Design review of a minibinder against an Aphanomyces MULE transposase domain-containing protein

The starting design was a helical minibinder of 74 residues that had no reliable modelled position on its target, a MULE transposase domain-containing protein from Aphanomyces. All structures and binding effects described here were computed, not measured.

Target sequence, possibly one domain of the protein: MTLVFALYGGLDVSFEKLSNYFEQINSANPGTHAKVESFGGHFHRSFFLSGFSARAAKYCQPVIALDGTHLKGLMNLNGTLLVASAKDPNNSMLILGLAIVPVENGANWTWFLKHLKQAGVFANNPVVISDRSDKFMQDSTAILCPSILYASYCGQHTEH

Starting binder: NLIAIFFAFILLHLMQQVESGDPGNVKEVRYQLDIAKKFVEDFDDPEVRKELDEMVKKIEKKLEEAEKKLKKKQ

Modelled complex:
């Protein structure tokens, strides 16, 4: 167990490399929102949304889907992938934003939603949907984006 | 290796941008892919580099096809 965390110390170079990569793409691609955060010098969480996705969101259907998946069961890694997606006018799925967070909790979902808002993907007041019907997602969405609706795949509207 | 996995998802997103067929994406994907190629070289684990490089090659092939279509239209 301790040896694995010592190897993470050897992998801290990867955090610096990712940070440098994000600086380059943020500089080269207007509208890109790429953030990486550390905790004690180690990778903690990251967010990526390309400038293409920020521009494309304006002509997507006004529905944004949020999904989370735990990487341990899929890739034997500790962490959760968060995804925001929409459908373009041809009904094709377009990934808007991506994040890796340490755990799927309210603080990390709020962080993800905050960065999505900063990237401008909520500007057209979309309906925000997920297969999650938990109250926290409804409350976080209402606080960060009071003009948008949050709905679960169960067909419920939170407000009209 | 969370960073490697996150980067792999970024590469999948680039592939989706190329496959969208939108000619406006071609230049942006080219910029991102060229920078991504340099980033892949910085991974120390040879299995990680191999897997990421294979993804880059697939995107490069699709991007070259899209660039040819864009030149033909001009």
């Amino acid at each position: 167990m301790t040896l694995v965390f010592a190897l993470y110390g050897g992998l801290d170079v990867s955090f610096e490399k990712l940070s440098n990569y994000f600086e380059q793409i943020n500089s080269a691609n207007p509208g890109t929102h790429a953030k990486v955060e550390s905790f004690g010098g180690h990778f903690h969480r990251s967010f990526f949304l390309s400038g293409f996705s920020a521009r494309a969101a304006k002509y997507c259907q006004p529905v944004i889907a949020l999904d989370g998946t735990h990487l341990k069961g899929l890739m034997n890694l500790n962490g959760t992938l968060l995804v925001a997606s929409a459908k373009d006018p041809n009904n094709s799925m377009l990934i808007l934003g991506l994040a890796i967070v340490p755990v799927e909790n309210g603080a990390n979902w709020t962080w993800f939603l905050k960065h999505l808002k900063q990237a401008g993907v909520f500007a057209n007041n979309p309906v925000v949907i997920s297969d999650r019907s938990d109250k926290f997602m409804q409350d976080s969405t209402a606080i960060l984006c009071p003009s948008i609706l949050y709905a679960s795949y169960c067909g419920q509207h939170t407000e009209h | 290796n969370l960073i490697a996995i996150f980067f792999a998802f970024i590469l999948l997103h680039l592939m989706q941008q190329v496959e969208s067929g939108d000619p406006g994406n071609v230049k942006e994907v080219r910029y991102q892919l060229d920078i991504a190629k340099k980033f892949v070289e910085d991974f120390d684990d040879p299995e990680v580099r191999k897997e990421l490089d294979e993804m880059v090659k697939k995107i490069e092939k699709k991007l070259e096809e899209a660039e040819k279509k864009l030149k033909k239209k001009q």

Each step made substitutions in the working design, the best binder up to that point, and was compared with it.

Step 1 made Ile3→Arg and Ile10→Tyr in the binder's first helix, where neither isoleucine had a defined target partner. Predicted binding was weaker. The binder still found no settled position, so contacts could not explain the loss.

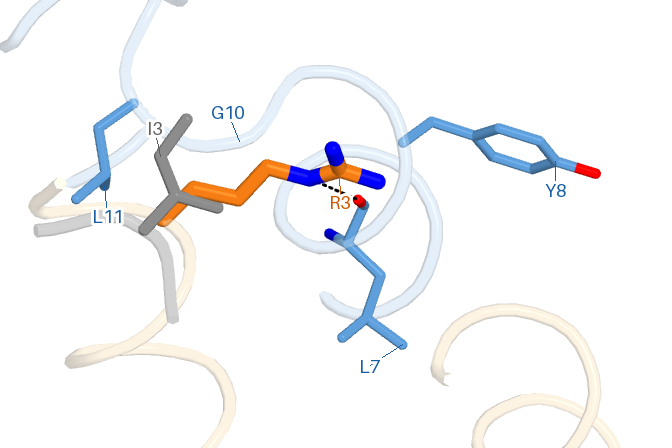
Ile3→Arg, with the old binder overlaid on the new pose, shows the old side chain in gray, the new in orange, and target Leu7, Tyr8, Gly10 and Leu11 in blue. Only one of the repeated predictions is pictured each time, with dashes for its possible hydrogen bonds; the text goes by what most predictions agree on, which may be fewer bonds.

Step 2 combined Ile5→Gln in the first helix with Ala36→Gly in the second, again at positions without defined contacts. Predicted affinity increased greatly, and this became the working design. The binder now docked, with Gln5 against target Leu71 and hydrogen-bonded to the backbone of target Lys72, while Gly36 grazed target Tyr21. A polar tip at 5 or extra room at 36 may have let the helices settle.

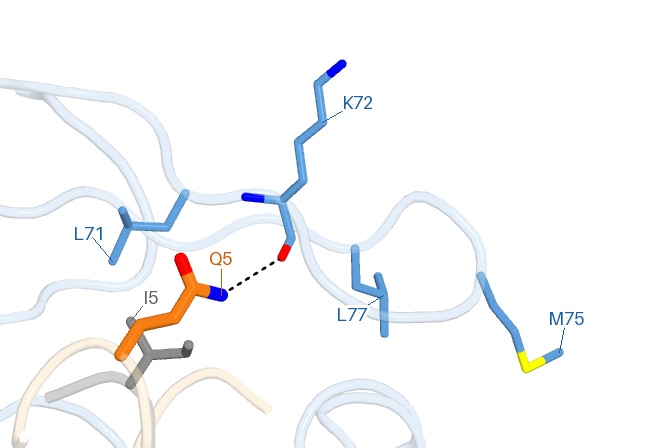
Ile5→Gln is shown with target Leu71, Lys72, Met75 and Leu77.

Step 3 paired Asn1→Ser, at a terminus with no lasting contact, with Phe39→Tyr, where the second-helix ring lay on target Lys17 and Leu18. The pair was predicted to be very damaging. Ser1 remained free, while Tyr39 left Leu18 for target Asn20, Tyr21 and Gln24, keeping Lys17. The binder shifted, and its Phe6 lost target Leu81 and Ala99. The added hydroxyl may have been a poor fit for the nonpolar site.

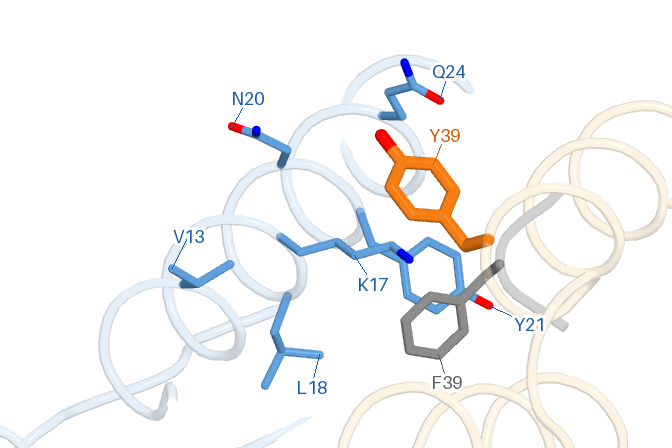
Phe39→Tyr is shown with target Lys17, Leu18, Asn20, Tyr21 and Gln24.

In step 4, Phe9→Trp enlarged a first-helix ring resting on target Leu81 and Leu98, and Phe39→Leu replaced the ring on target Lys17 and Leu18. Predicted binding was much weaker. Both positions kept their partners, and Trp9 added target Ile95, so lost contacts did not explain it. Crowding at 9 or poorer filling at 39 was possible.

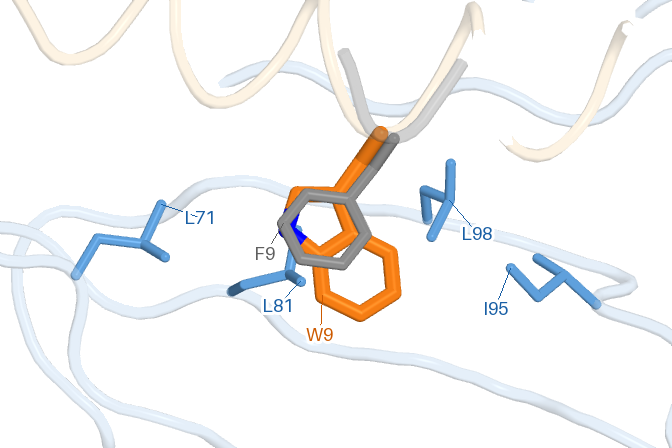
Phe9→Trp is shown with target Leu71, Leu81, Ile95 and Leu98.

Step 5 made Gln32→Met and Asp42→Glu in the second helix. Gln32 had touched target Ile25, and Asp42 had formed a salt bridge with target Lys17. Predicted affinity increased, and both were carried forward. Met32 kept Ile25 and made a hydrogen bond from its backbone to target Tyr21, and binder Tyr31 also reached Ile25. Glu42 touched Lys17 without the salt bridge in this model. Better nonpolar cover of Ile25 was a plausible reason for the gain.

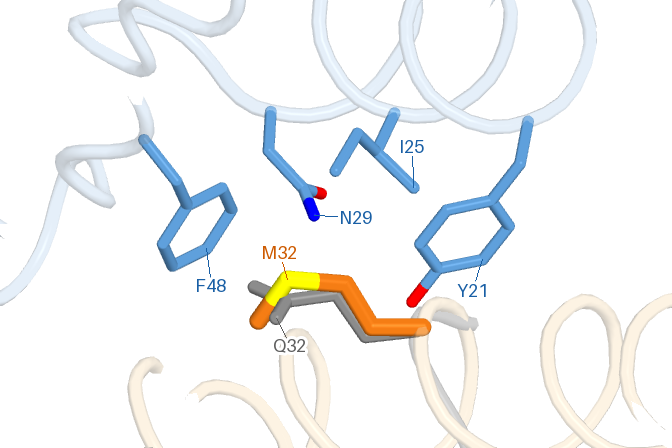
Gln32→Met is shown with target Tyr21, Ile25, Asn29 and Phe48.

Step 6 tried Phe6→Met and Asn25→Ala. Phe6, in the first helix, had nestled among target Phe22, Ser46, Phe47, Leu81, Leu98, Ala99 and Ile100. Asn25, in the second, had touched target Phe52 and hydrogen-bonded to target Arg55. Together they weakened predicted binding. Met6 gained target Phe48 but lost Leu81 and Ala99, and Ala25 lost the hydrogen bond. A slim, flexible methionine probably filled the pocket less well than a ring.

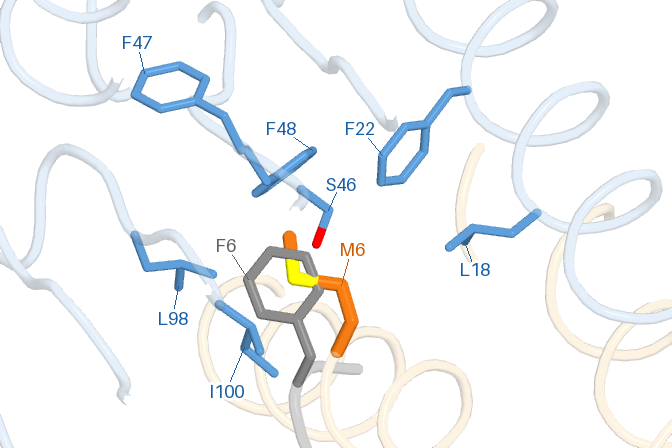
Phe6→Met is shown with target Phe22, Ser46, Phe47, Phe48, Leu98 and Ile100.

Step 7 combined Asn1→Ser at the free terminus with Ile35→Leu, a second-helix position lying on target Tyr21 and Gln24. The combination was predicted to be advantageous and became the working design. Leu35 kept the same partners, Ser1 brushed target Asp12, Met75 and Leu77, and binder Gln5 lost its hydrogen bond. The contacts offered little explanation, though leucine generally suits a helix better than isoleucine.

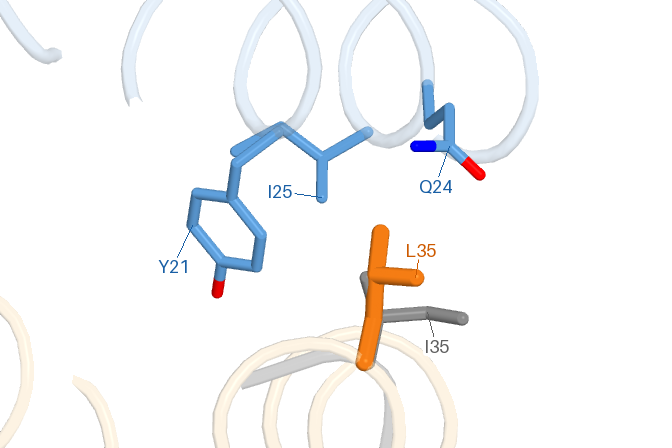
Ile35→Leu is shown with target Tyr21, Gln24 and Ile25.

Step 8 made Phe7→Lys in the first helix and Met32→Val in the second. Both old residues had contacted target Tyr21, and Met32 also target Ile25. Predicted affinity decreased sharply. Lys7 reached target Leu18 and Tyr21, hydrogen-bonding to the latter through its backbone, but Val32 held no lasting contact. The binder moved, and its Phe6 lost target Phe22 and Phe47. A charge on this nonpolar face or the shorter reach of valine could have unseated it.

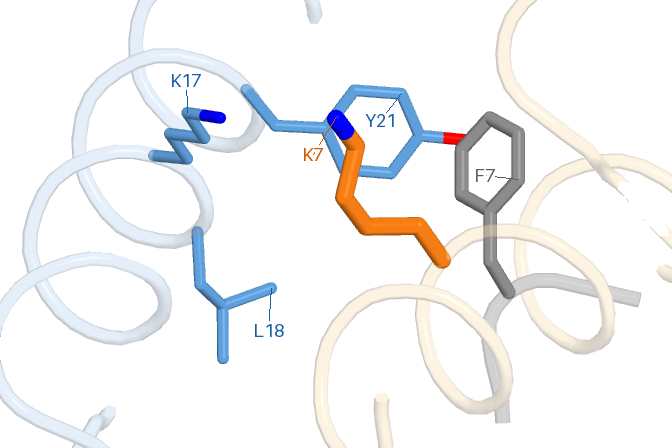
Phe7→Lys is shown with target Lys17, Leu18 and Tyr21.

Step 9 introduced Leu2→Arg and Ile3→Pro at the start of the first helix. Leu2 had rested on target Leu77, Asn78 and Ile100, and Ile3 on target Phe15, Leu18 and Phe43. Predicted binding was weaker. Arg2 touched only Phe43, Pro3 traded Phe15 for target Ser14, and binder Gln16 lost its hydrogen bond to the backbone of target Ile95. Proline's compact ring may have changed how the helix sat.

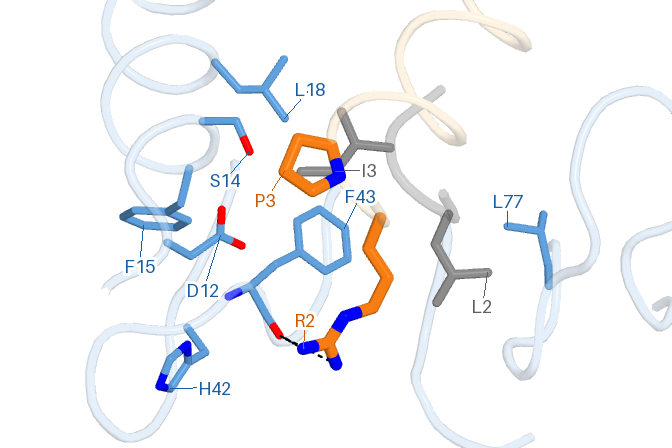
Leu2→Arg and Ile3→Pro are shown with target Ser14, Phe15, Leu18, Phe43 and Leu77.

Step 10 again replaced the leucine on target Leu77, Asn78 and Ile100 by Leu2→Arg, now with Ser20→Thr at a first-helix contact with target Phe52. The pair was predicted to be tolerated, and the working design stayed. Arg2 stretched along target Tyr8, Phe43, Asn78 and Ile100 and hydrogen-bonded to the Asn78 backbone, while Thr20 kept Phe52. Arginine could apparently be accommodated, making proline the likelier problem in step 9.

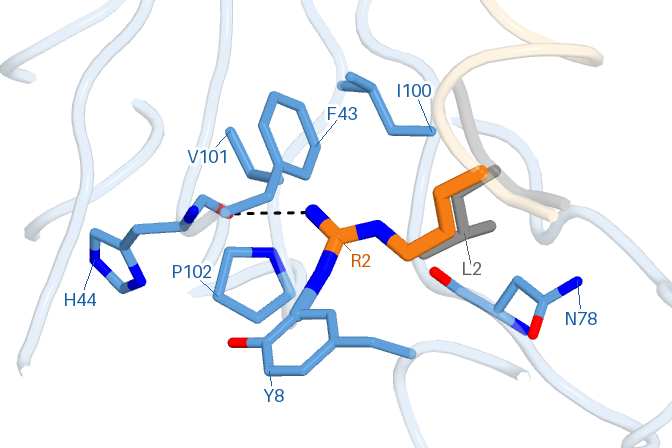
Leu2→Arg is shown with target Tyr8, Phe43, Asn78 and Ile100.

Step 11 tried Leu2→Ile at the same site, with Asn25→His where the binder met target Phe52 and Arg55. Predicted affinity decreased. Ile2 exchanged target Asn78 for Phe43. His25 kept Phe52 but lost the Arg55 hydrogen bond, and binder His13 and Ser20 both left Phe52. The bulkier histidine may have disturbed that cluster, although branching at 2 could also have mattered.

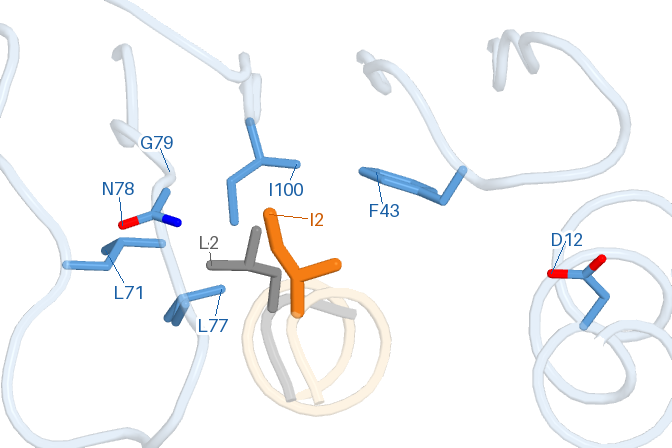
Leu2→Ile is shown with target Phe43, Leu77, Asn78 and Ile100.

In step 12, Glu28→Lys reversed a second-helix charge that had touched target Asn29 and paired with target Arg55, while Glu47→Tyr changed a third-helix residue with no lasting contact. This was predicted to be damaging. Lys28 touched Asn29 and target Phe52 but placed a positive charge near Arg55, and Tyr47 stayed unengaged. Repulsion in place of a salt bridge was the likely cause.

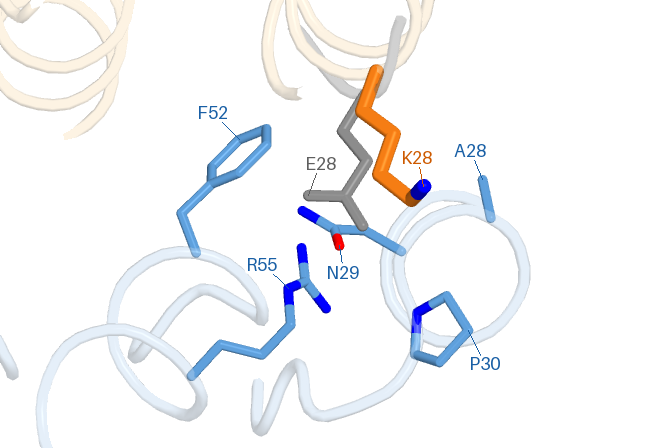
Glu28→Lys is shown with target Ala28, Asn29, Phe52 and Arg55.

Step 13 combined Gln17→Leu in the first helix with Asn25→Ala. Both old residues had touched target Phe52, and Asn25 had hydrogen-bonded to target Arg55. Predicted binding was essentially unchanged, and neither was kept. Both new residues stayed on Phe52, but the Arg55 hydrogen bond was gone. Unless leucine compensated, that bond was dispensable, which pointed toward Phe6→Met as the cost in step 6.

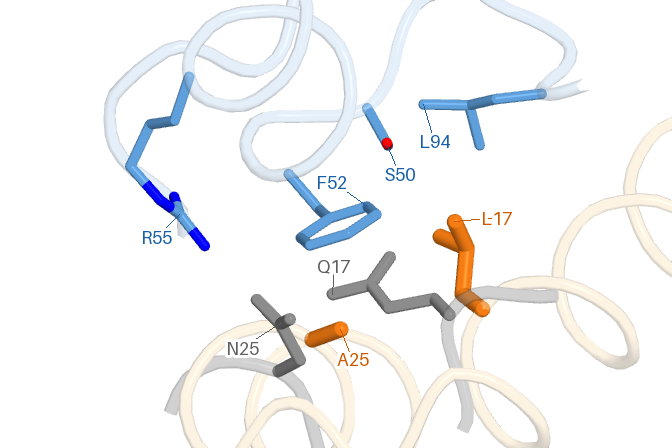
Gln17→Leu and Asn25→Ala are shown with target Ser50, Phe52, Arg55 and Leu94.

Step 14 made Leu2→Met, at the contact with target Leu77, Asn78 and Ile100, and Tyr31→Val, where a second-helix ring covered target Ile25 and Ala28. Predicted affinity held about level, leaving the working design in place. Met2 lay on target Phe43 and Ile100, and Val31 only skimmed Ala28 and target Asn29. Binder Gln5 regained its hydrogen bond and Phe39 reached target Tyr21, perhaps offsetting the lost ring.

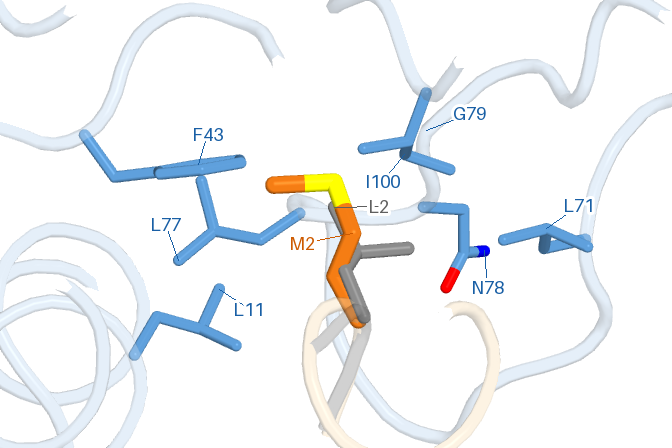
Leu2→Met is shown with target Phe43, Leu77, Asn78 and Ile100.

Step 15 made Phe7→Val and His13→Leu in the first helix. Phe7 had leaned on target Tyr21. His13 had touched target Phe52 and hydrogen-bonded to target Ser50, Ser53 and the Ile95 backbone. Predicted binding became far weaker. Val7 no longer held the target, and Leu13 met target Phe48, Ile95 and Leu98 without hydrogen bonds. Nonpolar packing apparently could not make up for losing both the polar network and the ring.

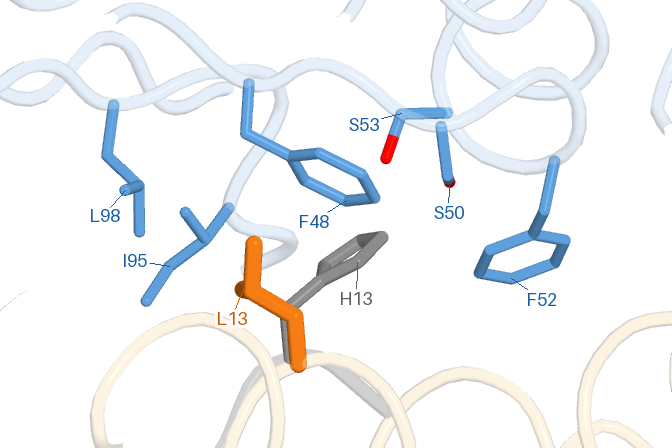
His13→Leu is shown with target Phe48, Ser50, Phe52, Ser53, Ile95 and Leu98.

Step 16 changed the same hydrogen-bonding histidine by His13→Thr, along with its neighbor on target Phe52 by Gln17→Phe. A large decrease in predicted affinity followed. Thr13 touched target Ile95 and Leu98 with no hydrogen bonds, Phe17 lay on target Ser53, and the binder shifted. Threonine was probably too short to replace histidine, though the bulky new ring may have contributed.

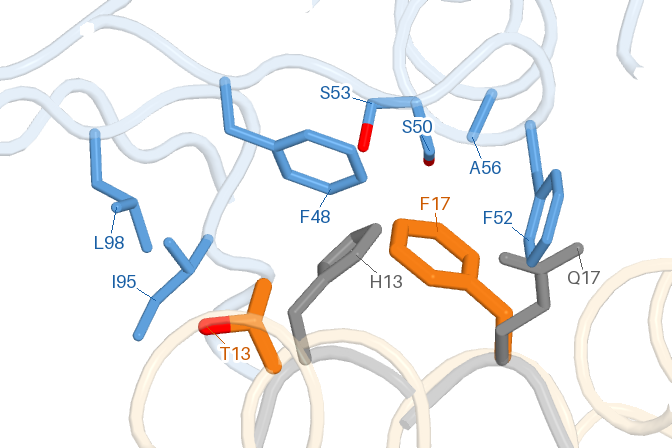
His13→Thr and Gln17→Phe are shown with target Ser50, Phe52, Ser53, Ile95 and Leu98.

Step 17 paired Phe7→Met, at the contact with target Tyr21, with Tyr31→Gln, over target Ile25 and Ala28. The substitutions were predicted to be strongly damaging. Met7 kept Tyr21, while Gln31 gave up its packing for a hydrogen bond to target Asn29, and binder Gln16 lost target Leu94 and Ile95. Since valine at 31 had been tolerated, the loss of Phe7 was the stronger suspect, though a polar residue at 31 might also have hurt.

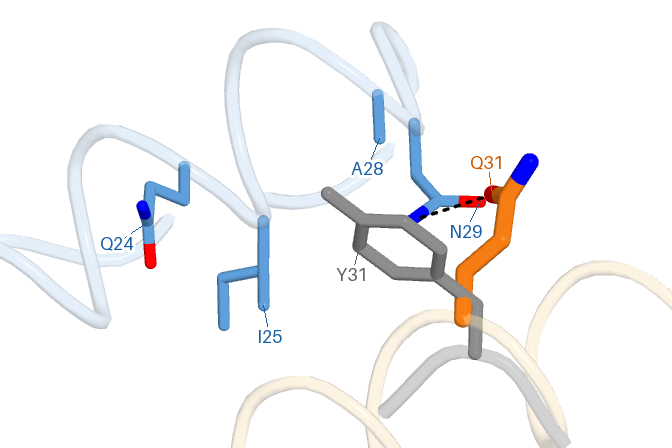
Tyr31→Gln is shown with target Gln24, Ile25, Ala28 and Asn29.

The best design overall came from step 7 and carried Asn1→Ser, Ile5→Gln, Gln32→Met, Ile35→Leu, Ala36→Gly and Asp42→Glu. Its predicted binding was far stronger than that of the start, and its modelled interface was well defined, with Glu42 now forming a salt bridge to target Lys17.

Final binder: SLIAQFFAFILLHLMQQVESGDPGNVKEVRYMLDLGKKFVEEFDDPEVRKELDEMVKKIEKKLEEAEKKLKKKQ

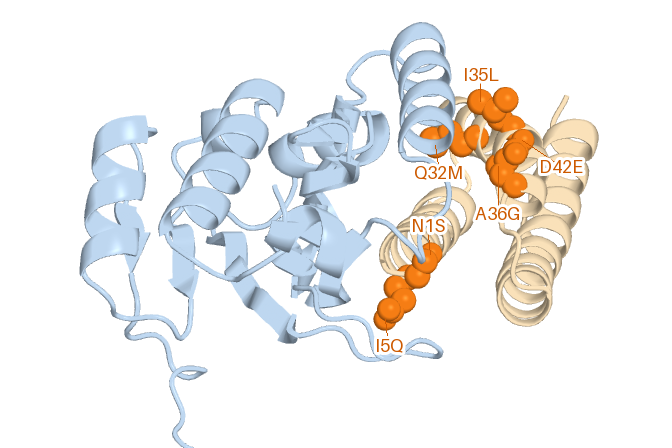
The final complex is shown with the target in pale blue, the binder in pale orange and the side chains that differ from the start as orange spheres.

The predictions favored a first helix with binder Phe6 deep in the nonpolar pocket around target Phe22, Phe47 and Leu98, flanked by binder Ile3, Phe7, Phe9 and Ile10. At its polar end they favored binder His13 hydrogen-bonding to target Ser50, Ser53 and the Ile95 backbone, with binder Gln16 also bonding to the target backbone. Along the second helix they favored nonpolar Met32, Leu35 and Phe39 against the target helix running from Lys17 to Ile25, and acidic residues facing target Arg55 and Lys17. Binder Gln5 and Gly36 arrived together with the first stable pose and are best kept together.

Binder positions 2, 17, 20, 25 and 31 accepted some changes. The predictions argued against replacing the binder's phenylalanines at 6, 7, 9 and 39 or its His13, and against proline at 3 or a positive charge at 28. Because every substitution was tested in a pair, these single-position preferences remained inferences.